The target was a DUF551 domain-containing protein.

Target sequence: MINRIKLEHILEYARQQRHIGQHCKIPPGDMVEIMEIAMRKAGNSPVTPDGWISCSERMPNTKTAVLVAVEFDRKGDWRMKWATYIPGHPDANDGWIIPGASWKPSHWMPLPEPPQEVNRG

Starting minibinder sequence: MSAFERTMRRLTLMVAAFGANVKDMLESGMISEREADELKYEMGMRLLQTESGIDFLARILRQ

Predicted complex (target, then binder):
């Protein structure tokens, strides 16, 4: 409860800083806590096929990080990971590099556009 | 589905997949807890650099 209030204040601070074009300075422990909550709640959301692209239809641009997914043996048991498609790379598995996994993706989705690089002084 | 809801759904999937990567790397010993915290910090700071990322975090904290 009290911790959530603090985290919500941090997000409002970040919104204000972005509005005026300034960089945020967030204590690392607070940012990690925000992300741990976000990861837990996002992980509880069911994976749906809407918006995924079949690897049998087309592959992503090479050397670009994307989301990948495959349905394991049990129906509805979709697993998701960040991955990079680099066919021909000696360390790739079927063209894919997936940290911590060896399964073959059946579907992929582009990541959201990365943030602007911070180069304003 | 609105563009906003589509974006929130995509960010939810992105963060869920990130969490799965971090969890598997940590459990396999590929990274330490300190390294996992560094990855979480960097991901969070990247989300804060976009309006949609801030909206996503605010929304998911309220769930």
């Amino acid at each position: 409860m009290i911790n959530r209030i603090k985290l919500e204040h941090i997000l409002e601070y970040a919104r204000q800083q972005r509005h005026i074009g300034q960089h945020c300075k967030i204590p690392p422990g607070d940012m990690v806590e925000i992300m741990e909550i976000a990861m837990r709640k996002a992980g509880n959301s069911p994976v749906t096929p809407d918006g995924w692209i079949s690897c049998s239809e087309r592959m992503p641009n090479t050397k670009t990080a994307v989301l990948v997914a495959v349905e394991f043996d049990r129906k509805g048991d979709w697993r998701m990971k960040w991955a990079t498609y680099i066919p021909g790379h000696p360390d790739a598995n079927d063209g894919w590099i997936i940290p911590g996994a060896s399964w073959k993706p059946s579907h992929w989705m582009p990541l959201p556009e990365p943030p602007q690089e911070v180069n304003r002084g | 589905m609105s563009a906003f809801e589509r974006t929130m759904r995509r960010l939810t999937l992105m963060v869920a997949a990130f969490g799965a990567n971090v969890k598997d790397m940590l459990e396999s010993g590929m990274i330490s807890e300190r390294e996992a915290d560094e990855l979480k910090y960097e991901m969070g700071m990247r989300l804060l650099q976009t309006e949609s990322g801030i909206d996503f975090l605010a929304r998911i904290l309220r769930q």

Every structure and binding outcome described here was computed rather than measured.

## Round 1: L13I and D55E

L13I with D55E was predicted to preserve the affinity of the starting design, which remained the incumbent. In the binder's first helix, Leu13 had rested against target Met80 and Met109, which isoleucine only grazed. In the third helix, Glu55 kept the salt bridge that aspartate had made with target Arg15, suggesting that either acid could serve there.

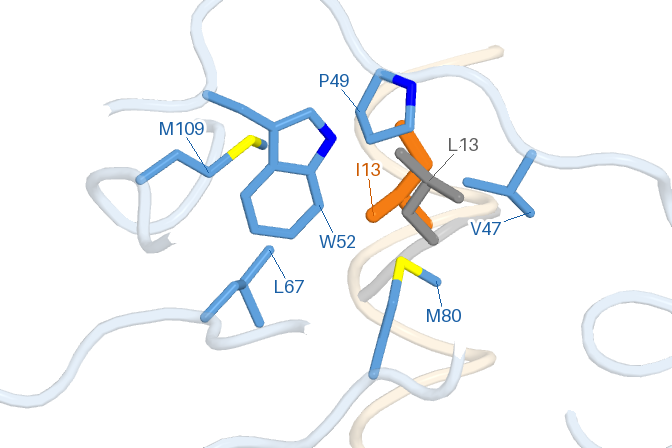
L13I near target Leu67, Met80 and Met109, with the old side chain in gray, the new one in orange and target residues in blue. Each close-up shows one of several predicted models, with close polar atoms joined by dashes; some don't hold up in repeat predictions, and the text doesn't count them.

## Round 2: A17V and M45I

Between the incumbent and the A17V/M45I variant, neither was the better predicted binder, so the incumbent stayed. Valine at binder position 17, in the first helix, met target Leu67 instead of Met80 and Lys81. In the second helix, Met45 had lain against target Ile26 and Met31, whereas the shorter isoleucine just brushed Met31. Binder Met14 also lost its hold on target Trp82, at no evident net cost.

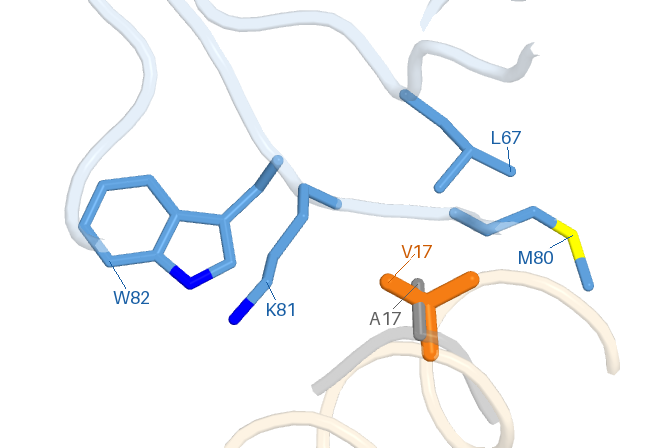
A17V beside target Leu67, Met80, Lys81 and Trp82.

## Round 3: V15F and E51Y

With V15F and E51Y, predicted affinity held about level, and neither swap was kept. First-helix Phe15 retained valine's contacts with target Ala38, Met39 and Ala42 and added Met35. Third-helix Glu51 had hardly reached target Arg18, while tyrosine leaned on it and hydrogen-bonded to His19. The loss of hydrogen bonds from binder Met14 and Asn21 to target Trp82 may have offset these gains.

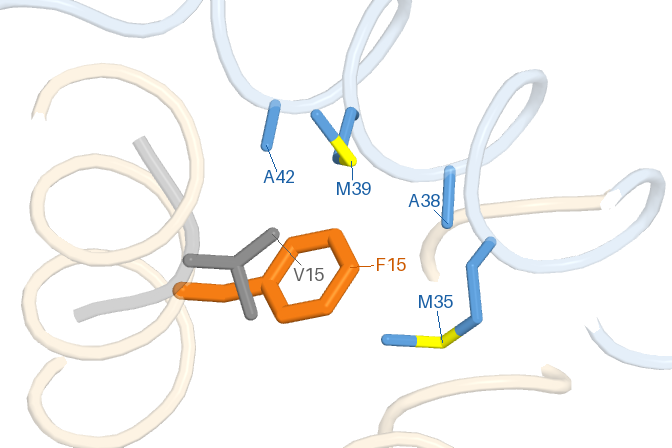
V15F among target Met35, Ala38, Met39 and Ala42.

## Round 4: T12A and A17G

The T12A/A17G variant showed improved predicted binding and became the incumbent. Both swaps trimmed the first helix. Binder Thr12 had sat against target Ala42, and binder Ala17 against target Met80 and Lys81, but their replacements made only glancing contact. Binder Arg9 also lost its salt bridge to target Asp50. The contacts did not explain the gain, although alanine generally suits a helix better than threonine does.

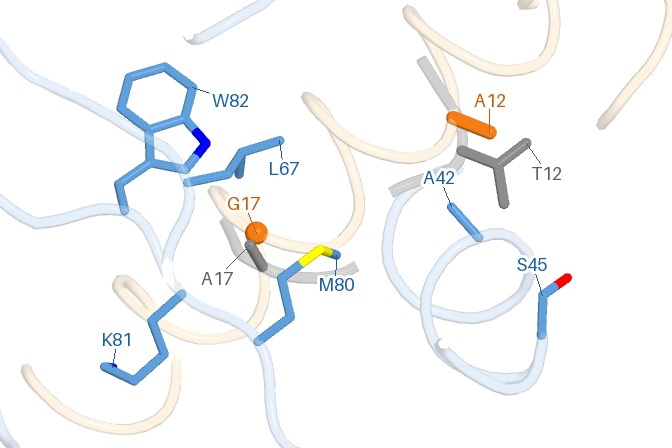
T12A and A17G with target Ala42, Met80, Lys81 and Trp82.

## Round 5: F18L and R62K

Introducing F18L and R62K decreased the binder's predicted affinity, and both were dropped. First-helix Leu18 touched target Met39 and Trp82, as phenylalanine had, while third-helix Lys62 skimmed target Glu8, as arginine had. An aromatic ring may have filled the space between methionine and tryptophan better, though F18L was not tested alone.

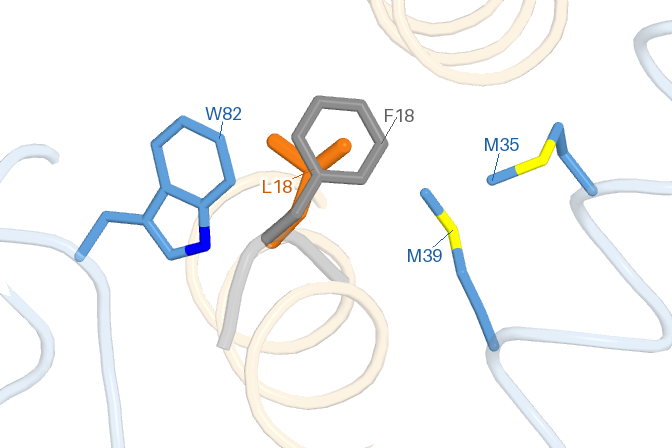
F18L next to target Met35, Met39 and Trp82.

## Round 6: Y41W and Q49H

With Y41W and Q49H, both in the second helix, the binder was predicted to rank alongside the incumbent, which stayed. Binder Trp41 covered target Pro28 and Met31 just as tyrosine had. Binder His49 kept the backbone hydrogen bond to target Arg18 and added hydrogen bonds to His23 and Cys24. New polar contacts often do little more than replace bonds to water, a possible reason for the tie.

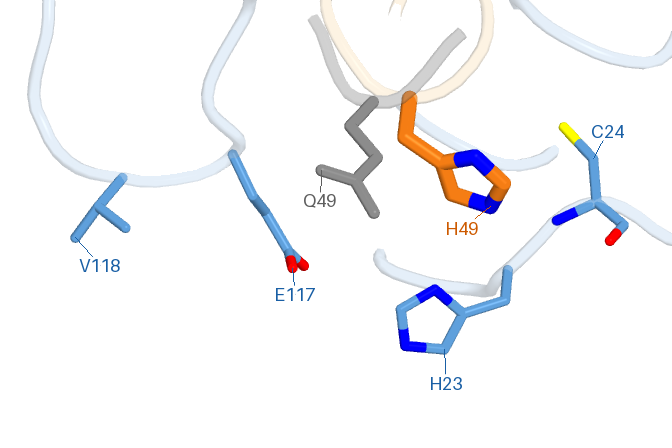
Q49H near target His23 and Cys24.

## Round 7: R10E and M45I

R10E with M45I was predicted to reduce affinity relative to the incumbent, and the pair was discarded. First-helix Glu10 kept arginine's contact with target Pro112 and added Met109. Binder Ile45 this time reached both of methionine's partners, target Ile26 and Met31. The backbone of binder Gln63 lost a hydrogen bond to target Lys41, but the swapped residues' own contacts offered no clear explanation.

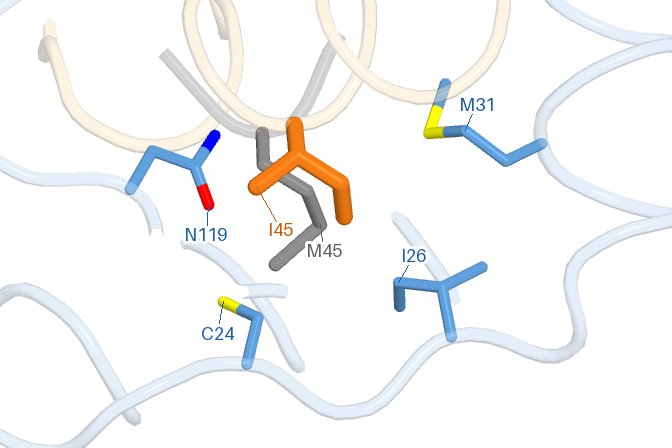
M45I beside target Cys24, Ile26 and Met31.

## Round 8: L13F and L57Q

Of the incumbent and the L13F/L57Q variant, the better predicted binder was the incumbent. Binder Phe13 still met target Met80 and Met109, and third-helix Gln57 still met target Leu11 and Ile34. Placing a polar amide against those last two aliphatic side chains was a plausible cost. Binder Leu47 and Leu48 also came away from target Met35 and Ile26, respectively.

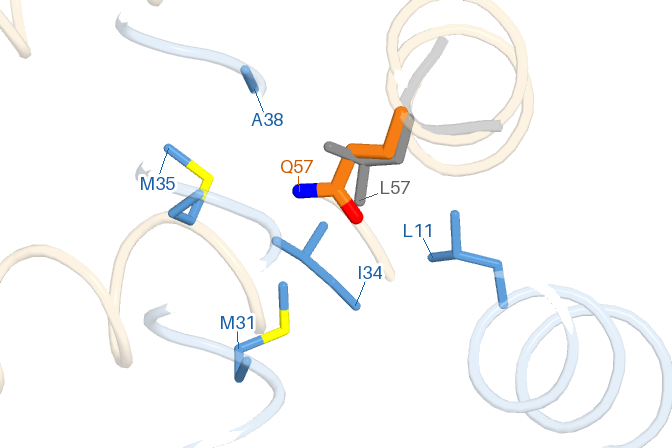
L57Q among target Leu11, Met31, Ile34 and Met35.

## Round 9: F18M and D37E

For F18M with D37E, computed affinity was diminished, so the incumbent stood. Binder Met18 retained phenylalanine's partners, target Met39 and Trp82. Second-helix Glu37 stayed on target Val32 and avoided aspartate's close approach to the like-charged target Glu36. Since that relief should have helped, suspicion again fell on the missing ring at position 18.

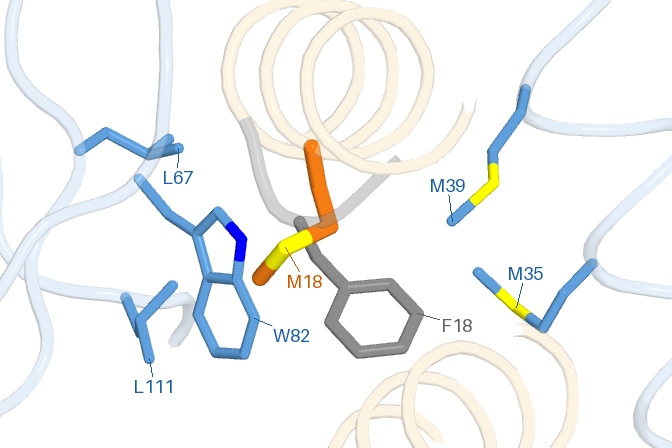
F18M with target Met35, Met39 and Trp82.

## Round 10: L13K and L47K

In modelled binding, the L13K/L47K variant was severely impaired, and it was set aside. Binder Leu13 had nestled against target Met80 and Met109, and second-helix Leu47 against target Met35. Neither lysine found a lasting partner. The binder shifted on the target, and its Met14 let go of target Trp82. These methionine-rich surfaces probably could not compensate for taking a charged group out of water.

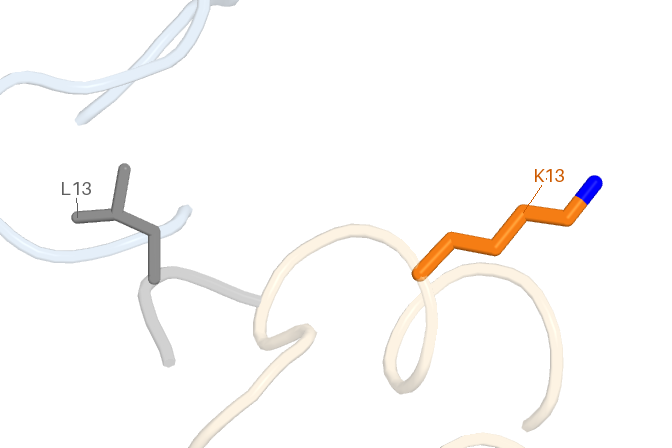
L13K, with the old binder laid onto the new pose and no target residue close enough to draw.

## Round 11: R10Q and L39K

Introducing R10Q and L39K increased predicted affinity, and both were carried forward. Binder Gln10 lay against target Pro112, as arginine had. Position 39, in the binder's second helix, had no persistent target contact as either leucine or lysine. The contacts left the gain unexplained, and neither swap could be credited separately.

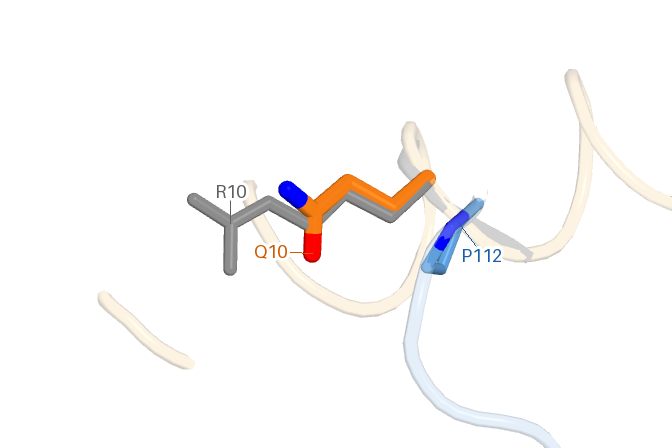
R10Q beside target Pro112.

## Round 12: K40F and L61Q

With K40F and L61Q, the binder was expected to rank below the incumbent and was not kept. Second-helix Phe40 added target Met35 to lysine's contacts but gave up the salt bridge to target Glu36. Third-helix Leu61 had fitted against target Leu7, Leu11 and Ile37, whereas glutamine reached only Arg4 and Leu7. Either the lost charge pair or the lost hydrophobic contact could have been responsible.

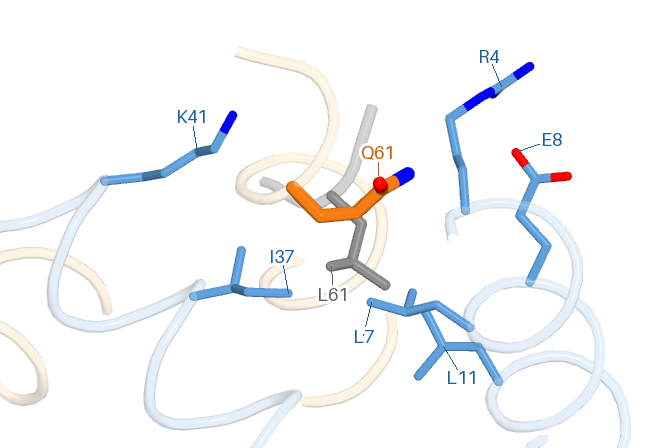
L61Q near target Arg4, Leu7, Leu11 and Ile37.

## Round 13: V15N and L47F

V15N with L47F was predicted to weaken binding, leaving the incumbent in place. Binder Asn15 hydrogen-bonded to the backbone of target Ala38 but lost valine's contacts with Met39 and Ala42. Binder Phe47 kept leucine's contact with target Met35 but not with Pro115. The new hydrogen bond seemed a poor trade for nonpolar packing.

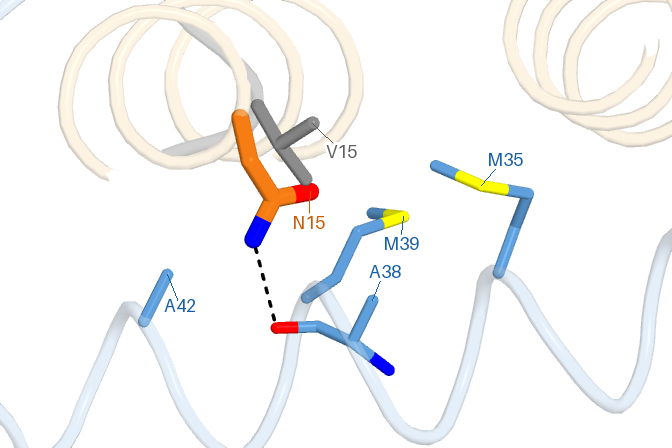
V15N facing target Met35, Ala38, Met39 and Ala42.

## Round 14: Q10M and V15A

Between the Q10M/V15A variant and the incumbent, the predictions favored the incumbent. Binder Met10 added target Met109 to glutamine's contact with Pro112. Binder Ala15, however, scarcely reached target Ala38, Met39 and Ala42, which valine had covered. Alanine was probably too small for this patch, although a cost from Q10M could not be excluded.

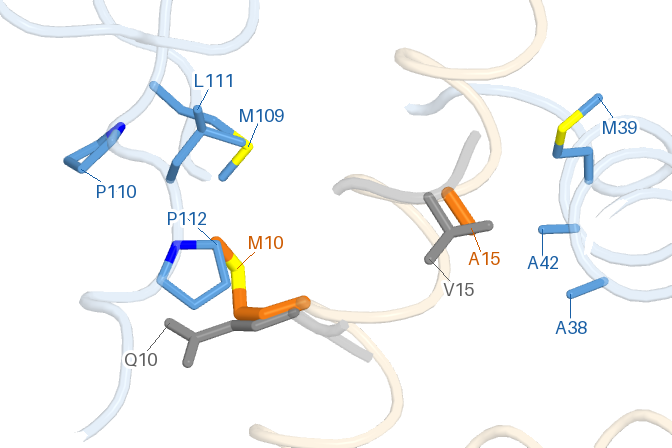
V15A and Q10M with target Ala38, Met39, Ala42, Met109 and Pro112.

## Round 15: G17A and R46K

With G17A and R46K, predicted affinity fell relative to the incumbent, and the pair was rejected. Restoring binder Ala17 firmed up glycine's faint contacts with target Met80, Lys81 and Trp82. Second-helix Arg46 had brushed target Pro114, Pro115 and Gln116, while lysine made no consistent contact. So small a loss did not clearly account for the decline.

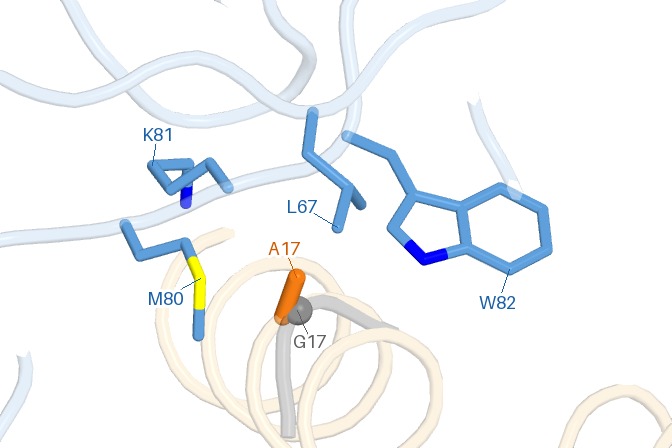
G17A near target Leu67, Met80, Lys81 and Trp82.

## Round 16: L13Y and G17A

In computed binding, the L13Y/G17A variant was improved, and it became the incumbent. Binder Leu13 had rested on target Met80. Tyrosine kept that contact, extended to target Val47 and Trp52, and hydrogen-bonded to both the side chain and backbone of Thr48. Binder Ala17 again sat more firmly than glycine on target Met80 and Lys81.

Tyrosine's hydroxyl-tipped ring plausibly suited this mix of nonpolar and polar partners. G17A had now appeared in both a loss and a gain, which pointed toward L13Y without isolating it.

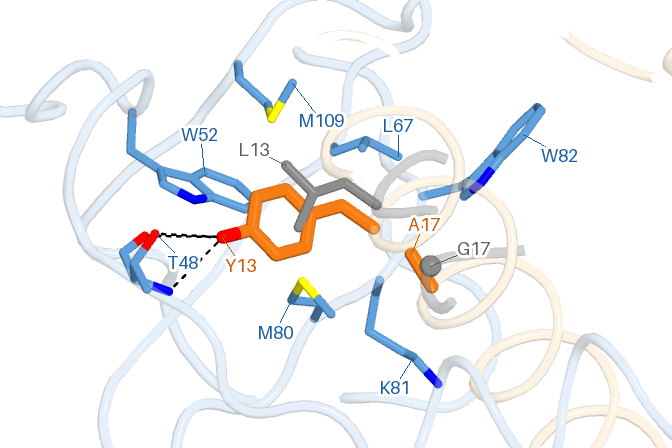
L13Y and G17A with target Thr48, Trp52, Met80 and Lys81.

## Round 17: Q10E and M25S

Introducing Q10E and M25S left predicted affinity essentially unchanged, so the incumbent was retained. Binder Glu10 touched target Met109 and Pro112, as glutamine had. First-helix Met25 had leaned on target Pro99, which serine only grazed, suggesting that this contact mattered little. The tie also cautioned against blaming glutamate alone for round 7.

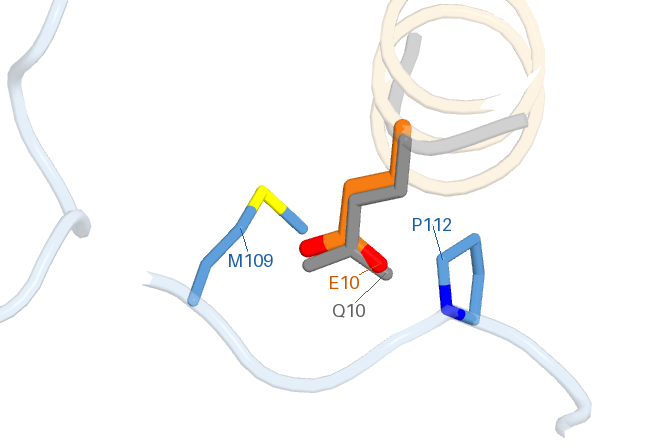
Q10E beside target Met109 and Pro112.

## What the predictions favored

The best design came from round 16 and was predicted to bind far better than the start, with a confidently modelled interface. It carried R10Q, T12A, L13Y and L39K, while position 17 had returned to alanine.

Final sequence: MSAFERTMRQLAYMVAAFGANVKDMLESGMISEREADEKKYEMGMRLLQTESGIDFLARILRQ

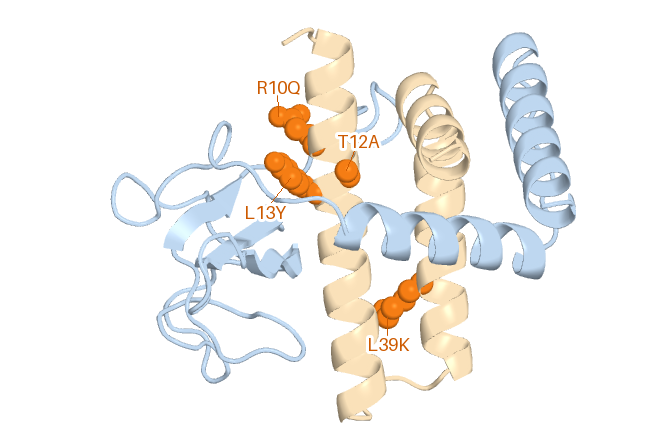
The final complex, with the target in pale blue, the binder in pale orange and side chains that differ from the start as orange spheres.

The predictions favored a broad hydrophobic interface with well-sized side chains, although each preference was inferred from paired swaps. On the binder's first helix, that meant tyrosine at 13 to reach target Thr48 and Trp52, a nonpolar residue at least as large as valine at 15, a small residue at 17, and phenylalanine at 18 against target Met39 and Trp82. On the other helices, leucines at 47, 57 and 61 covered the target's nonpolar surface around Leu7, Leu11, Ile34, Met35 and Ile37.

Polar contacts completed the interface. Binder Lys40 paired with target Glu36, and an acid at binder position 55 with target Arg15. Binder Met14 and Asn21, which were never swapped, held target Trp82 through packing and hydrogen bonds.

The changes to avoid, by these predictions, were above all lysines at binder positions 13 and 47 together, followed by polar amides at 15, 57 or 61, alanine at 15, and removal of the ring at 18. Extra contacts at 49 and 51 came with no predicted gain, so a design that touched more of the target was not necessarily favored.